# Designing a nanobody against a PIN domain-containing protein

The starting design is a nanobody that rests against a mostly helical face of its target, a PIN domain-containing protein from the Patescibacteria group. Every structure here is computed, and every conclusion about binding is a prediction rather than a measurement.

Target sequence: MKITLDSMLFIYLFEADERYLSQVNTLFERVEKGEDEAIISMITPLEVLSAPKLEGSAHLAAFENFFQKTPHLILVPVNWEVMQEAAKLRRKYQHLRTPDSIQIATALVGGSERFVTGDVGLSQLSPPPLPISQLEKN

Starting nanobody: EVQLVESGGGLVQPGGSLRLSCVGSGRTLLILAMGWYRQAPGQEPEFLARISLAGVIKYADSVKGRFTISRDLAKSTVYLQMDYLKPEDTAVYYCNALLVFSTPPAWGQGTQVTVSS

Modelled complex:
């Protein structure tokens, strides 16, 4: 299945956030095995790698390698087509913020069958722009 | 696969200090977190401390303020500094590591800590 994962899933993984860690590690395991293909916006590594705690970067390379070396993880630039789709989403959903619009637009342009998020607000978009799955707290 | 080897256990008097080390080797997967647990005879394993790849630290309430977790990423090593040790801290201490794409965690063989006069 083609899926898009929002930035918070990567943050939960790298922080080992016990609320979501089992779910997100299982999702990434399916991607690594090729059971799913992950279509990911380039703003995802931007958001993850911008954390101030990475200053001095003893483990910055580990995060970069995860994005670059994980099989079936496809990074999609914010090109003109993604931008146009994001703009359409913002006109349709007046509360949708720019980073979220780019994430969802990337899913649409990349042909993802589902968007996975930890954000209740995105799971409540009506009508949904594509199927949206929300992470559940443990 | 990853191998975890704990060291630094031993006999110490009440009020004393001990520093445990856990060295990971042989891994091909990214380590997301390393942690410490202990198990006394007839007891369930008890979580003590964990440090994630991103540097997020958690302590069990029972050891907060007495135990300090730290790491050396270059050496794939996690440490547990244990201060103000009590007889109730007597247990086998285990290191574990959670690897990306993998469940369950990998475990070390453990190191004995005995707090006794």
């Amino acid at each position: 299945m083609k899926i898009t994962l929002d930035s918070m899933l990567f943050i939960y993984l790298f922080e080992a956030d016990e609320r979501y860690l089992s779910q997100v590690n299982t999702l990434f395991e399916r991607v690594e095995k090729g059971e799913d293909e992950a279509i990911i916006s380039m703003i995802t590594p931007l958001e993850v790698l911008s954390a101030p705690k990475l200053e001095g970067s003893a483990h910055l390379a580990a995060f970069e390698n995860f994005f670059q070396k994980t099989p079936h993880l496809i990074l999609v630039p914010v090109n003109w087509e993604v931008m146009q789709e994001a703009a359409k989403l913002r006109r349709k959903y007046q509360h949708l913020r720019t980073p979220d619009s780019i994430q969802i637009a990337t899913a649409l342009v990349g042909g993802s069958e589902r968007f996975v998020t930890g954000d209740v607000g995105l799971s409540q978009l009506s009508p949904p722009p594509l199927p949206i799955s929300q992470l559940e707290k443990n | 696969e990853v191998q975890l080897v704990e060291s630094g256990g031993g006999l110490v008097q009440p009020g004393g200090s001990l520093r445990l080390s856990c060295v990971g080797s042989g891994r091909t997967l990214l380590i997301l977190a390393m942690g410490w647990y202990r198990q006394a005879p007839g007891q369930e394993p008890e979580f003590l401390a964990r440090i994630s790849l991103a540097g997020v630290i958690k302590y069990a309430d029972s050891v907060k303020g007495r135990f300090t977790i730290s790491r050396d990423l270059a050496k794939s090593t996690v440490y547990l500094q244990m201060d103000y040790l009590k007889p109730e801290d007597t247990a086998v201490y285990y290191c574990n590591a959670l690897l990306v794409f993998s469940t369950p965690p990998a475990w070390g063989q453990g190191t004995q800590v005995t707090v006794s006069s």

Numbering runs sequentially along each chain, with no antibody scheme. Residues belong to the binder unless labelled as the target's.

The binder's CDR2 loop lies over target F14, E15 and F63, and its K58 forms a salt bridge with target E18. CDR3 runs past target L21 and N25, setting F101 among target F28, E29, E32, F66 and T70. From CDR1, L30 touches target F66 and L32 touches target L13. Each variant is compared with the parent, meaning the best design so far.

## 1. Positions 52 and 56

Q: S52 and V56 both touch target E15, and S52 hydrogen-bonds to its backbone. Would predicted binding be better or worse after S to A at position 52 and V to L at position 56?

A: Worse, apparently, so the parent stays. The variant has no reliable modelled pose. Alanine lacks the hydroxyl for that bond, though the larger leucine could also be responsible.

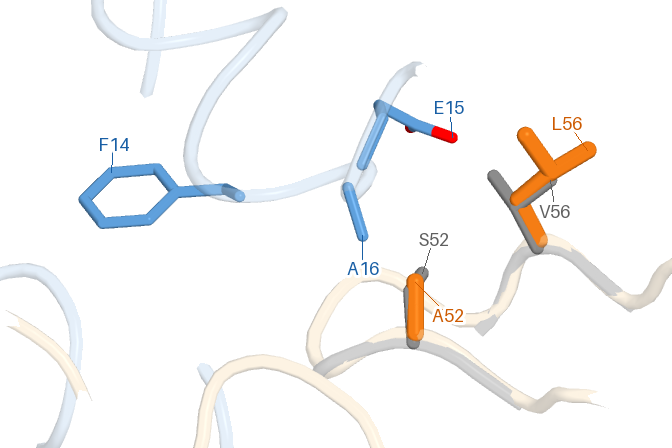
S52A and V56L near target F14, E15 and A16, with old side chains gray, new ones orange and target residues blue. The close-ups each come from a single predicted structure, whose polar contacts are dashed; the text counts only contacts that most of the models share.

## 2. Positions 30 and 102

Q: L30 contacts target F66, and the backbone of S102 bonds to target N25. With L to D at position 30 and S to E at position 102, is binding tighter, looser or the same?

A: Much looser, by prediction, and both are dropped. No convincing placement emerges. Two new acids may be unwelcome near target E29 and E32.

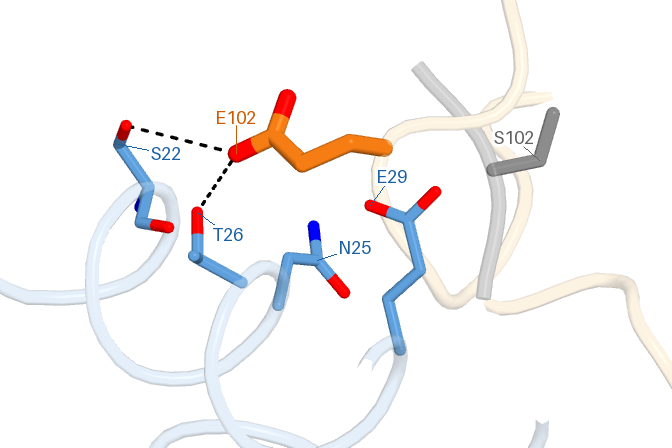
S102E beside target S22, N25, T26 and E29.

## 3. Position 98

Q: L98 rests on target L21. Is it correct that L to K at position 98 outperforms the parent?

A: No, it is predicted to underperform badly and is discarded. Its position on the target becomes uncertain. Lysine probably brings a charge into a spot that suits a hydrophobic side chain.

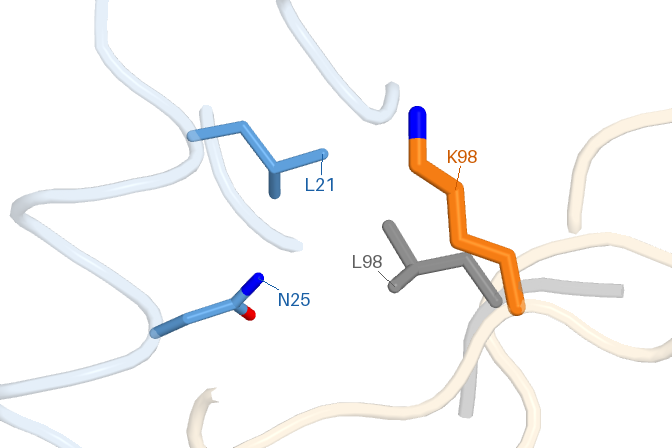
L98K with target L21 and N25.

## 4. Positions 54 and 102

Q: A54 touches target F14 and E15, sharing a backbone hydrogen bond with F14, while S102 bonds to target N25. Do A to Y at position 54 and S to T at position 102 give a better, worse or equivalent binder?

A: A better binder, as modelled, and it becomes the parent. Both backbone bonds survive. Y54 also reaches target I11, V48, A51, L54 and F63, and hydrogen-bonds to the backbone of target V48. Filling this hydrophobic pocket plausibly helps, although threonine's share is not isolated.

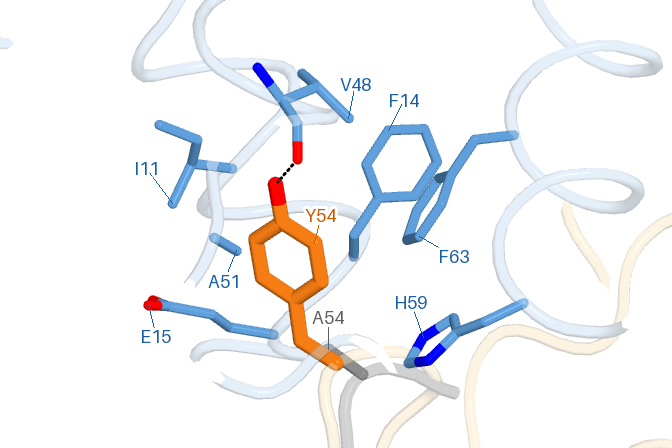
A54Y among target I11, F14, E15, V48, A51, H59 and F63.

## 5. Position 30

Q: L30 now lies against target F14 and F66. Were the binder to carry L to R at position 30, how would it fare?

A: Likely on par with the parent, which is retained. R30 only grazes target E32, and L98 leaves target L21. New contacts from L29 to target A62 and N65 may compensate.

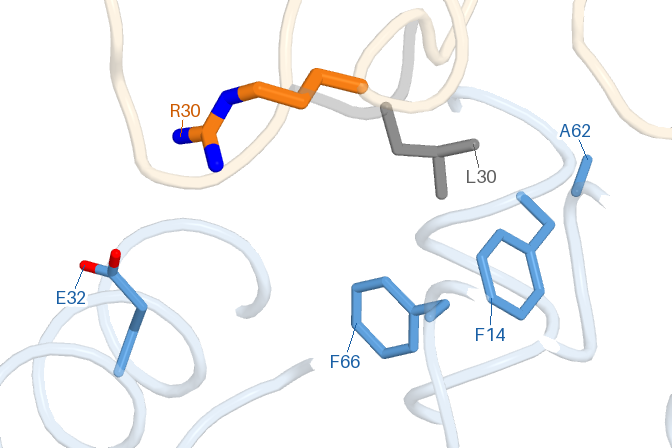
L30R with target F14, E32, A62 and F66.

## 6. Positions 30 and 52

Q: L30 meets target F14 and F66, and S52 bonds to the backbones of target F14 and E15. Would binding be better or worse after L to R at position 30 and S to G at position 52?

A: Far worse, the prediction says, and the parent stands. The variant finds no dependable pose. Since the arginine alone is neutral, suspicion falls on glycine, which removes the hydroxyl and may loosen the loop.

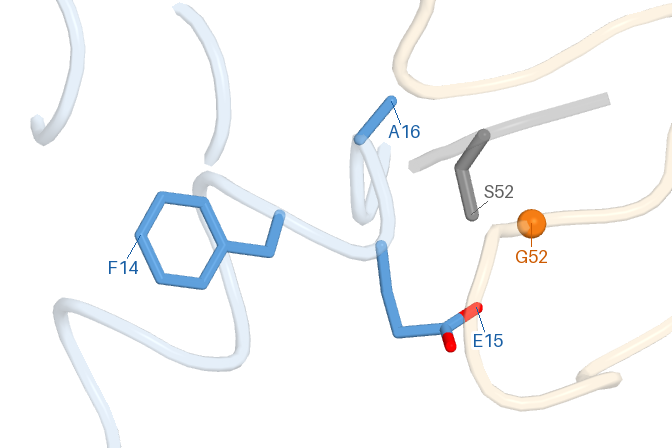
S52G near target F14, E15 and A16.

## 7. Positions 54 and 101

Q: Y54 fills its pocket, and F101 sits among target F28, E29, E32, F66 and T70. What is the verdict on Y to H at position 54 and F to L at position 101: tighter, looser or the same?

A: Much looser binding is predicted, and neither is kept. The pose is unresolved. Histidine is smaller and more polar, and leucine lacks a flat ring, so either site could suffer.

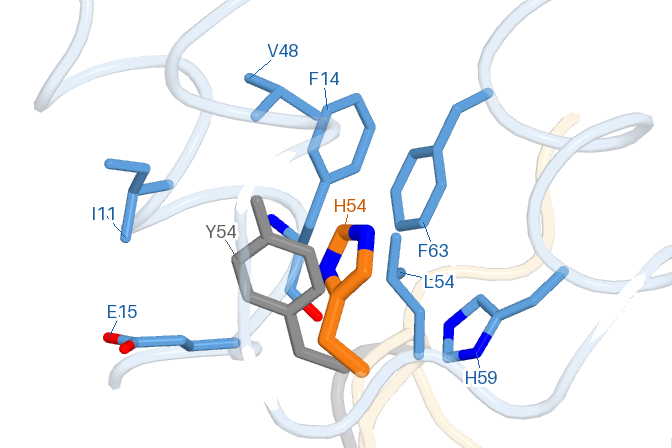
Y54H, laid onto the parent's pose, with target I11, F14, E15, V48, L54, H59 and F63.

## 8. Positions 54 and 98

Q: Y54 reaches as far as target V48, and L98 touches target L21. Does the variant with Y to I at position 54 and L to M at position 98 outperform the parent?

A: No, it is expected to fall far short and is set aside. M98 still meets target L21, but I54 loses target I11, V48 and A51. Positions 52, 53 and 54 all lose their hydrogen bonds to target F14. Isoleucine's branch next to the backbone may distort the loop, though methionine is not cleared.

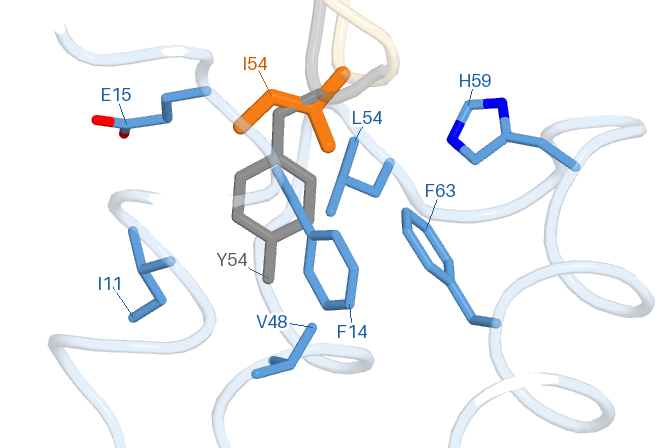
I54 replacing tyrosine near target I11, F14, E15, V48, L54, H59 and F63.

## 9. Positions 54 and 98

Q: Starting from the same pocket and target L21 contacts, how do Y to I at position 54 and L to G at position 98 rate: better, worse or equivalent?

A: A far worse binder in the prediction, so the parent continues. No trustworthy pose appears. Glycine removes a hydrophobic side chain, possibly compounding a poor isoleucine fit.

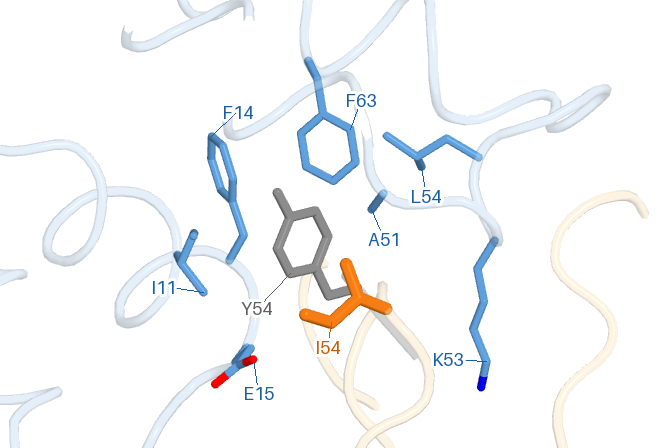
Y54I near target I11, F14, E15, A51, K53, L54 and F63.

## 10. Position 104

Q: P104, in CDR3, makes no lasting target contact. How would the binder fare with P to R at position 104?

A: Likely better, and this variant becomes the parent. R104 has no stable contact either, but the backbone of L99 gains a bond to target N25 while L98 slips from target L21. The effect seems indirect: removing proline may let the loop resettle, or positive charge may suit this acidic face.

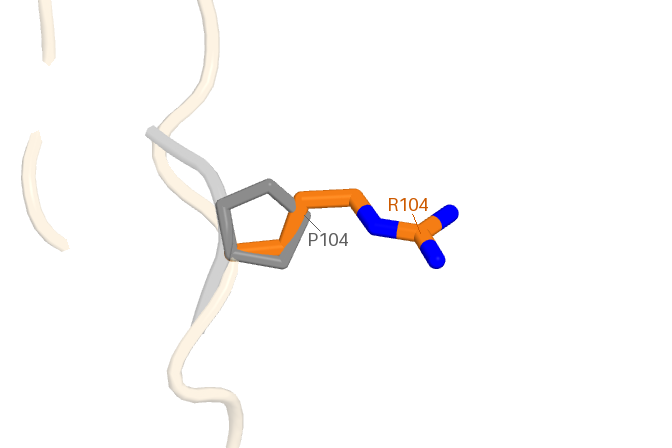
P104R, with no target residue close enough to draw.

## 11. Positions 53 and 98

Q: L53 lies against target F14, H59 and F63, with backbone bonds to the first two, while L98 just brushes target L21. Would binding be better or worse after L to Q at position 53 and L to F at position 98?

A: Much worse, as computed, and both are rejected. F98 contacts target L21, but Q53 keeps only target F63, and R71 loses a salt bridge to target E55. A polar amide probably suits this aromatic patch poorly, though phenylalanine's bulk may contribute.

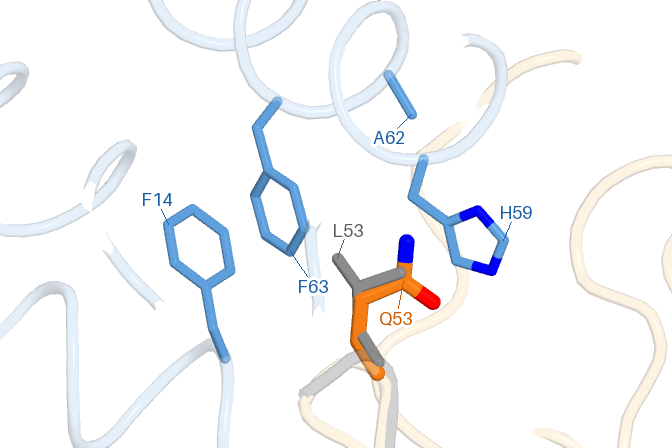
L53Q with target F14, H59, A62 and F63.

## 12. Positions 32 and 101

Q: L32 touches target L13 and F14, and F101 nestles by target F28 and F66 while bonding to target N25. Do L to M at position 32 and F to Y at position 101 make binding tighter, looser or the same?

A: Far looser in the model, leaving the parent in place. M32 keeps only target L13. Y101 gains a hydrogen bond to target T70 but loses target N25 and E29, and L30 and S52 also shed contacts. Accommodating the hydroxyl may shift the binder, although methionine could too.

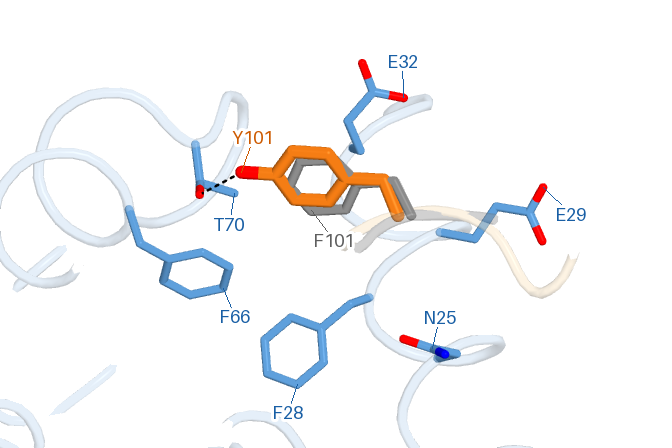
F101Y among target N25, F28, E29, E32, F66 and T70.

## 13. Positions 54 and 103

Q: Y54 occupies its pocket, and T103 skims target T26. Is it correct that Y to L at position 54 with T to S at position 103 outperforms the parent?

A: No, predicted performance is on par, and the parent is kept. S103 makes no regular contact. The binder's L54 touches target F14, E15 and F63 and preserves the backbone bond that isoleucine loses. That bond and some hydrophobic bulk may matter more than tyrosine's full reach.

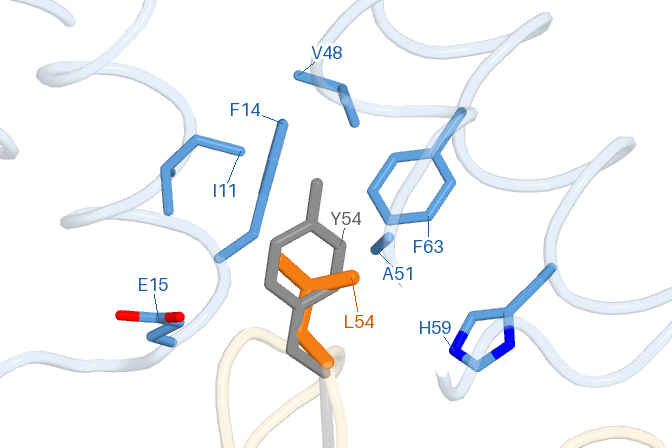
Y54L with target I11, F14, E15, V48, A51, H59 and F63.

## 14. Positions 29 and 30

Q: L29 has no consistent target contact, and L30 leans on target F14 and F66. Do L to E at position 29 and L to R at position 30 yield a better, worse or equivalent binder?

A: A better binder, by prediction, and both are carried forward. R30 forms a salt bridge with target E32, and V100 gains target L13, while E29 stays off the target. Arginine alone was neutral in an earlier parent, so the gain may depend on E29 or R104 accompanying it.

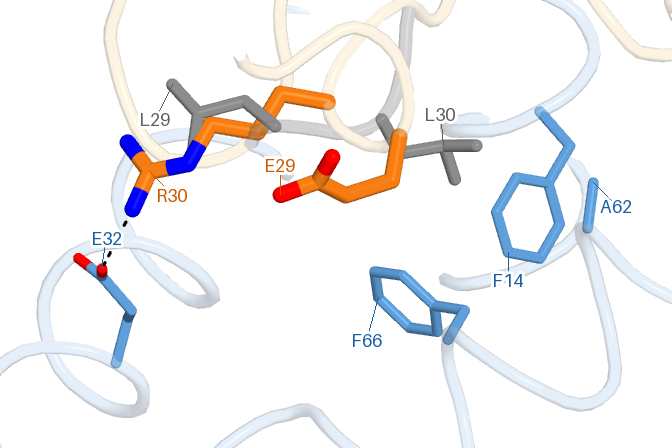
L30R and L29E with target F14, E32, A62 and F66.

## 15. Positions 52 and 102

Q: S52 bonds to the backbones of target F14 and E15, and T102 to target N25. How would the binder fare with S to Y at position 52 and T to I at position 102?

A: Likely far worse, so neither is adopted. The model cannot place it with confidence. Tyrosine may be too large where serine tucks against the target's backbone, but isoleucine's effect is not separated.

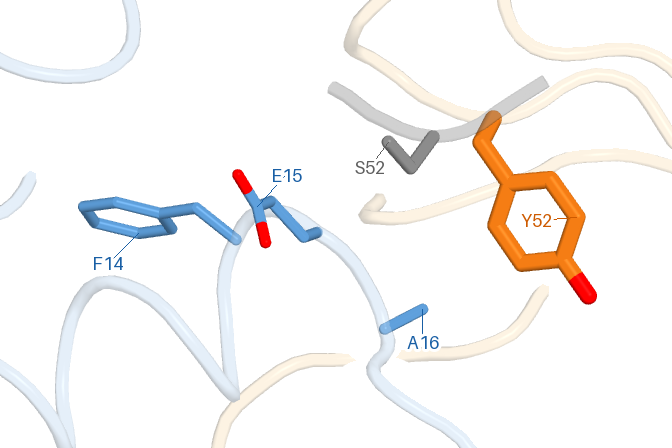
S52Y near target F14, E15 and A16.

## 16. Positions 30 and 54

Q: R30 pairs with target E32, and Y54 extends into its pocket. Would binding be better or worse after R to I at position 30 and Y to A at position 54?

A: Far worse, apparently, and the parent remains. I30 makes no persistent contact, though R27 takes over the salt bridge. A54 keeps its backbone bond but touches only target F14 and E15. The emptied pocket is a plausible cause, with the two mutations' shares unknown.

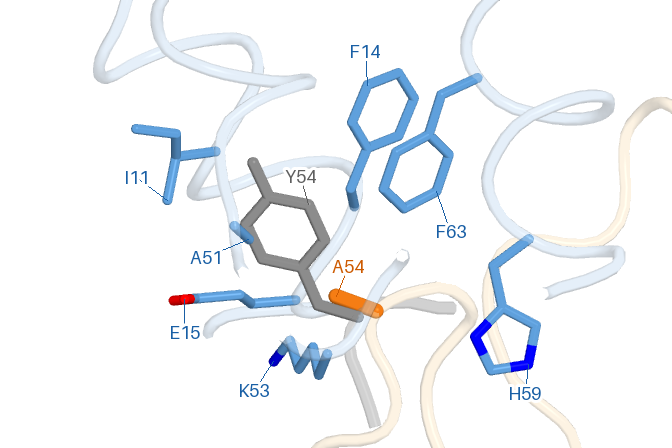
Y54A with target I11, F14, E15, A51, K53, H59 and F63.

## 17. Positions 32 and 54

Q: L32 rests on target L13, and Y54 reaches target I11, V48 and A51. With L to E at position 32 and Y to W at position 54, is binding tighter, looser or the same?

A: Much looser, as predicted, and both are discarded. No credible pose results. Glutamate puts charge against a hydrophobic surface, and tryptophan may overfill the pocket.

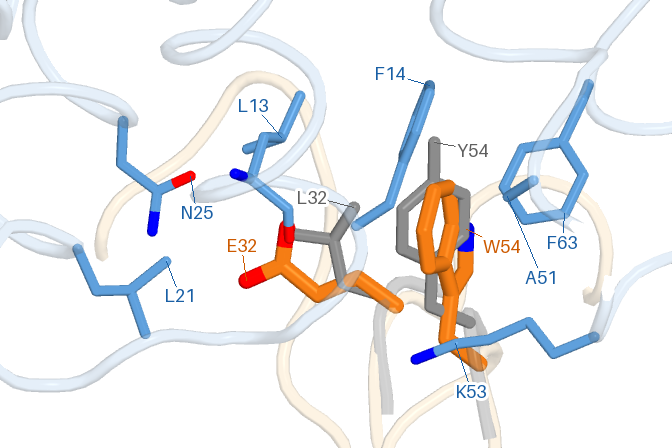
Y54W and L32E with target L13, F14, L21, N25, A51, K53 and F63.

## What this target wants

The best design is variant 14, which carries E29, R30, Y54, T102 and R104. It has a confidently modelled interface and is predicted to bind far better than the start.

Final nanobody: EVQLVESGGGLVQPGGSLRLSCVGSGRTERILAMGWYRQAPGQEPEFLARISLYGVIKYADSVKGRFTISRDLAKSTVYLQMDYLKPEDTAVYYCNALLVFTTRPAWGQGTQVTVSS

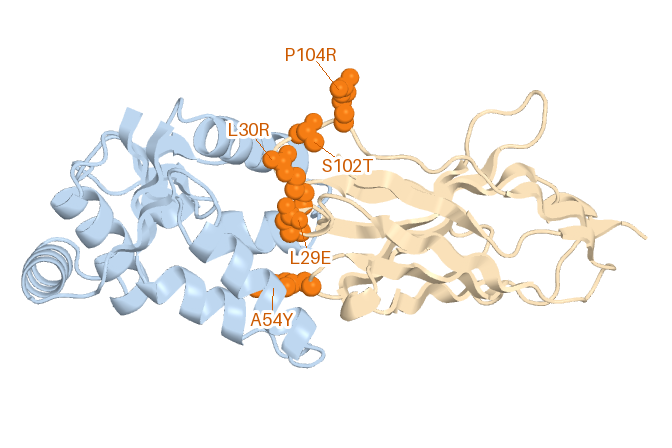
The whole final complex, with the target pale blue, the binder pale orange and side chains that differ from the start as orange spheres.

The predictions favor a CDR2 hydrogen-bonded along the backbone of target F14 and E15. That means a small serine at 52, leucine at 53 against target F14 and F63, and tyrosine at 54 in the pocket, with leucine a possible substitute. In CDR3, they favor phenylalanine at 101 beside target F28 and F66, backbone bonds to target N25, and arginine over proline at 104.

Around these hydrophobic contacts, basic side chains suit the target's acids: R30 meets target E32, R50 and K58 meet target E18, and R71 meets target E55. The predicted gain with R30 comes alongside the binder's E29.

The predictions disfavor lysine at 98 and support keeping leucine at both 32 and 98. Less certainly, because these mutations come in pairs, they argue against replacing S52 or F101, a polar side chain at 53, isoleucine, histidine or tryptophan at 54, and acids at 30, 32 or 102.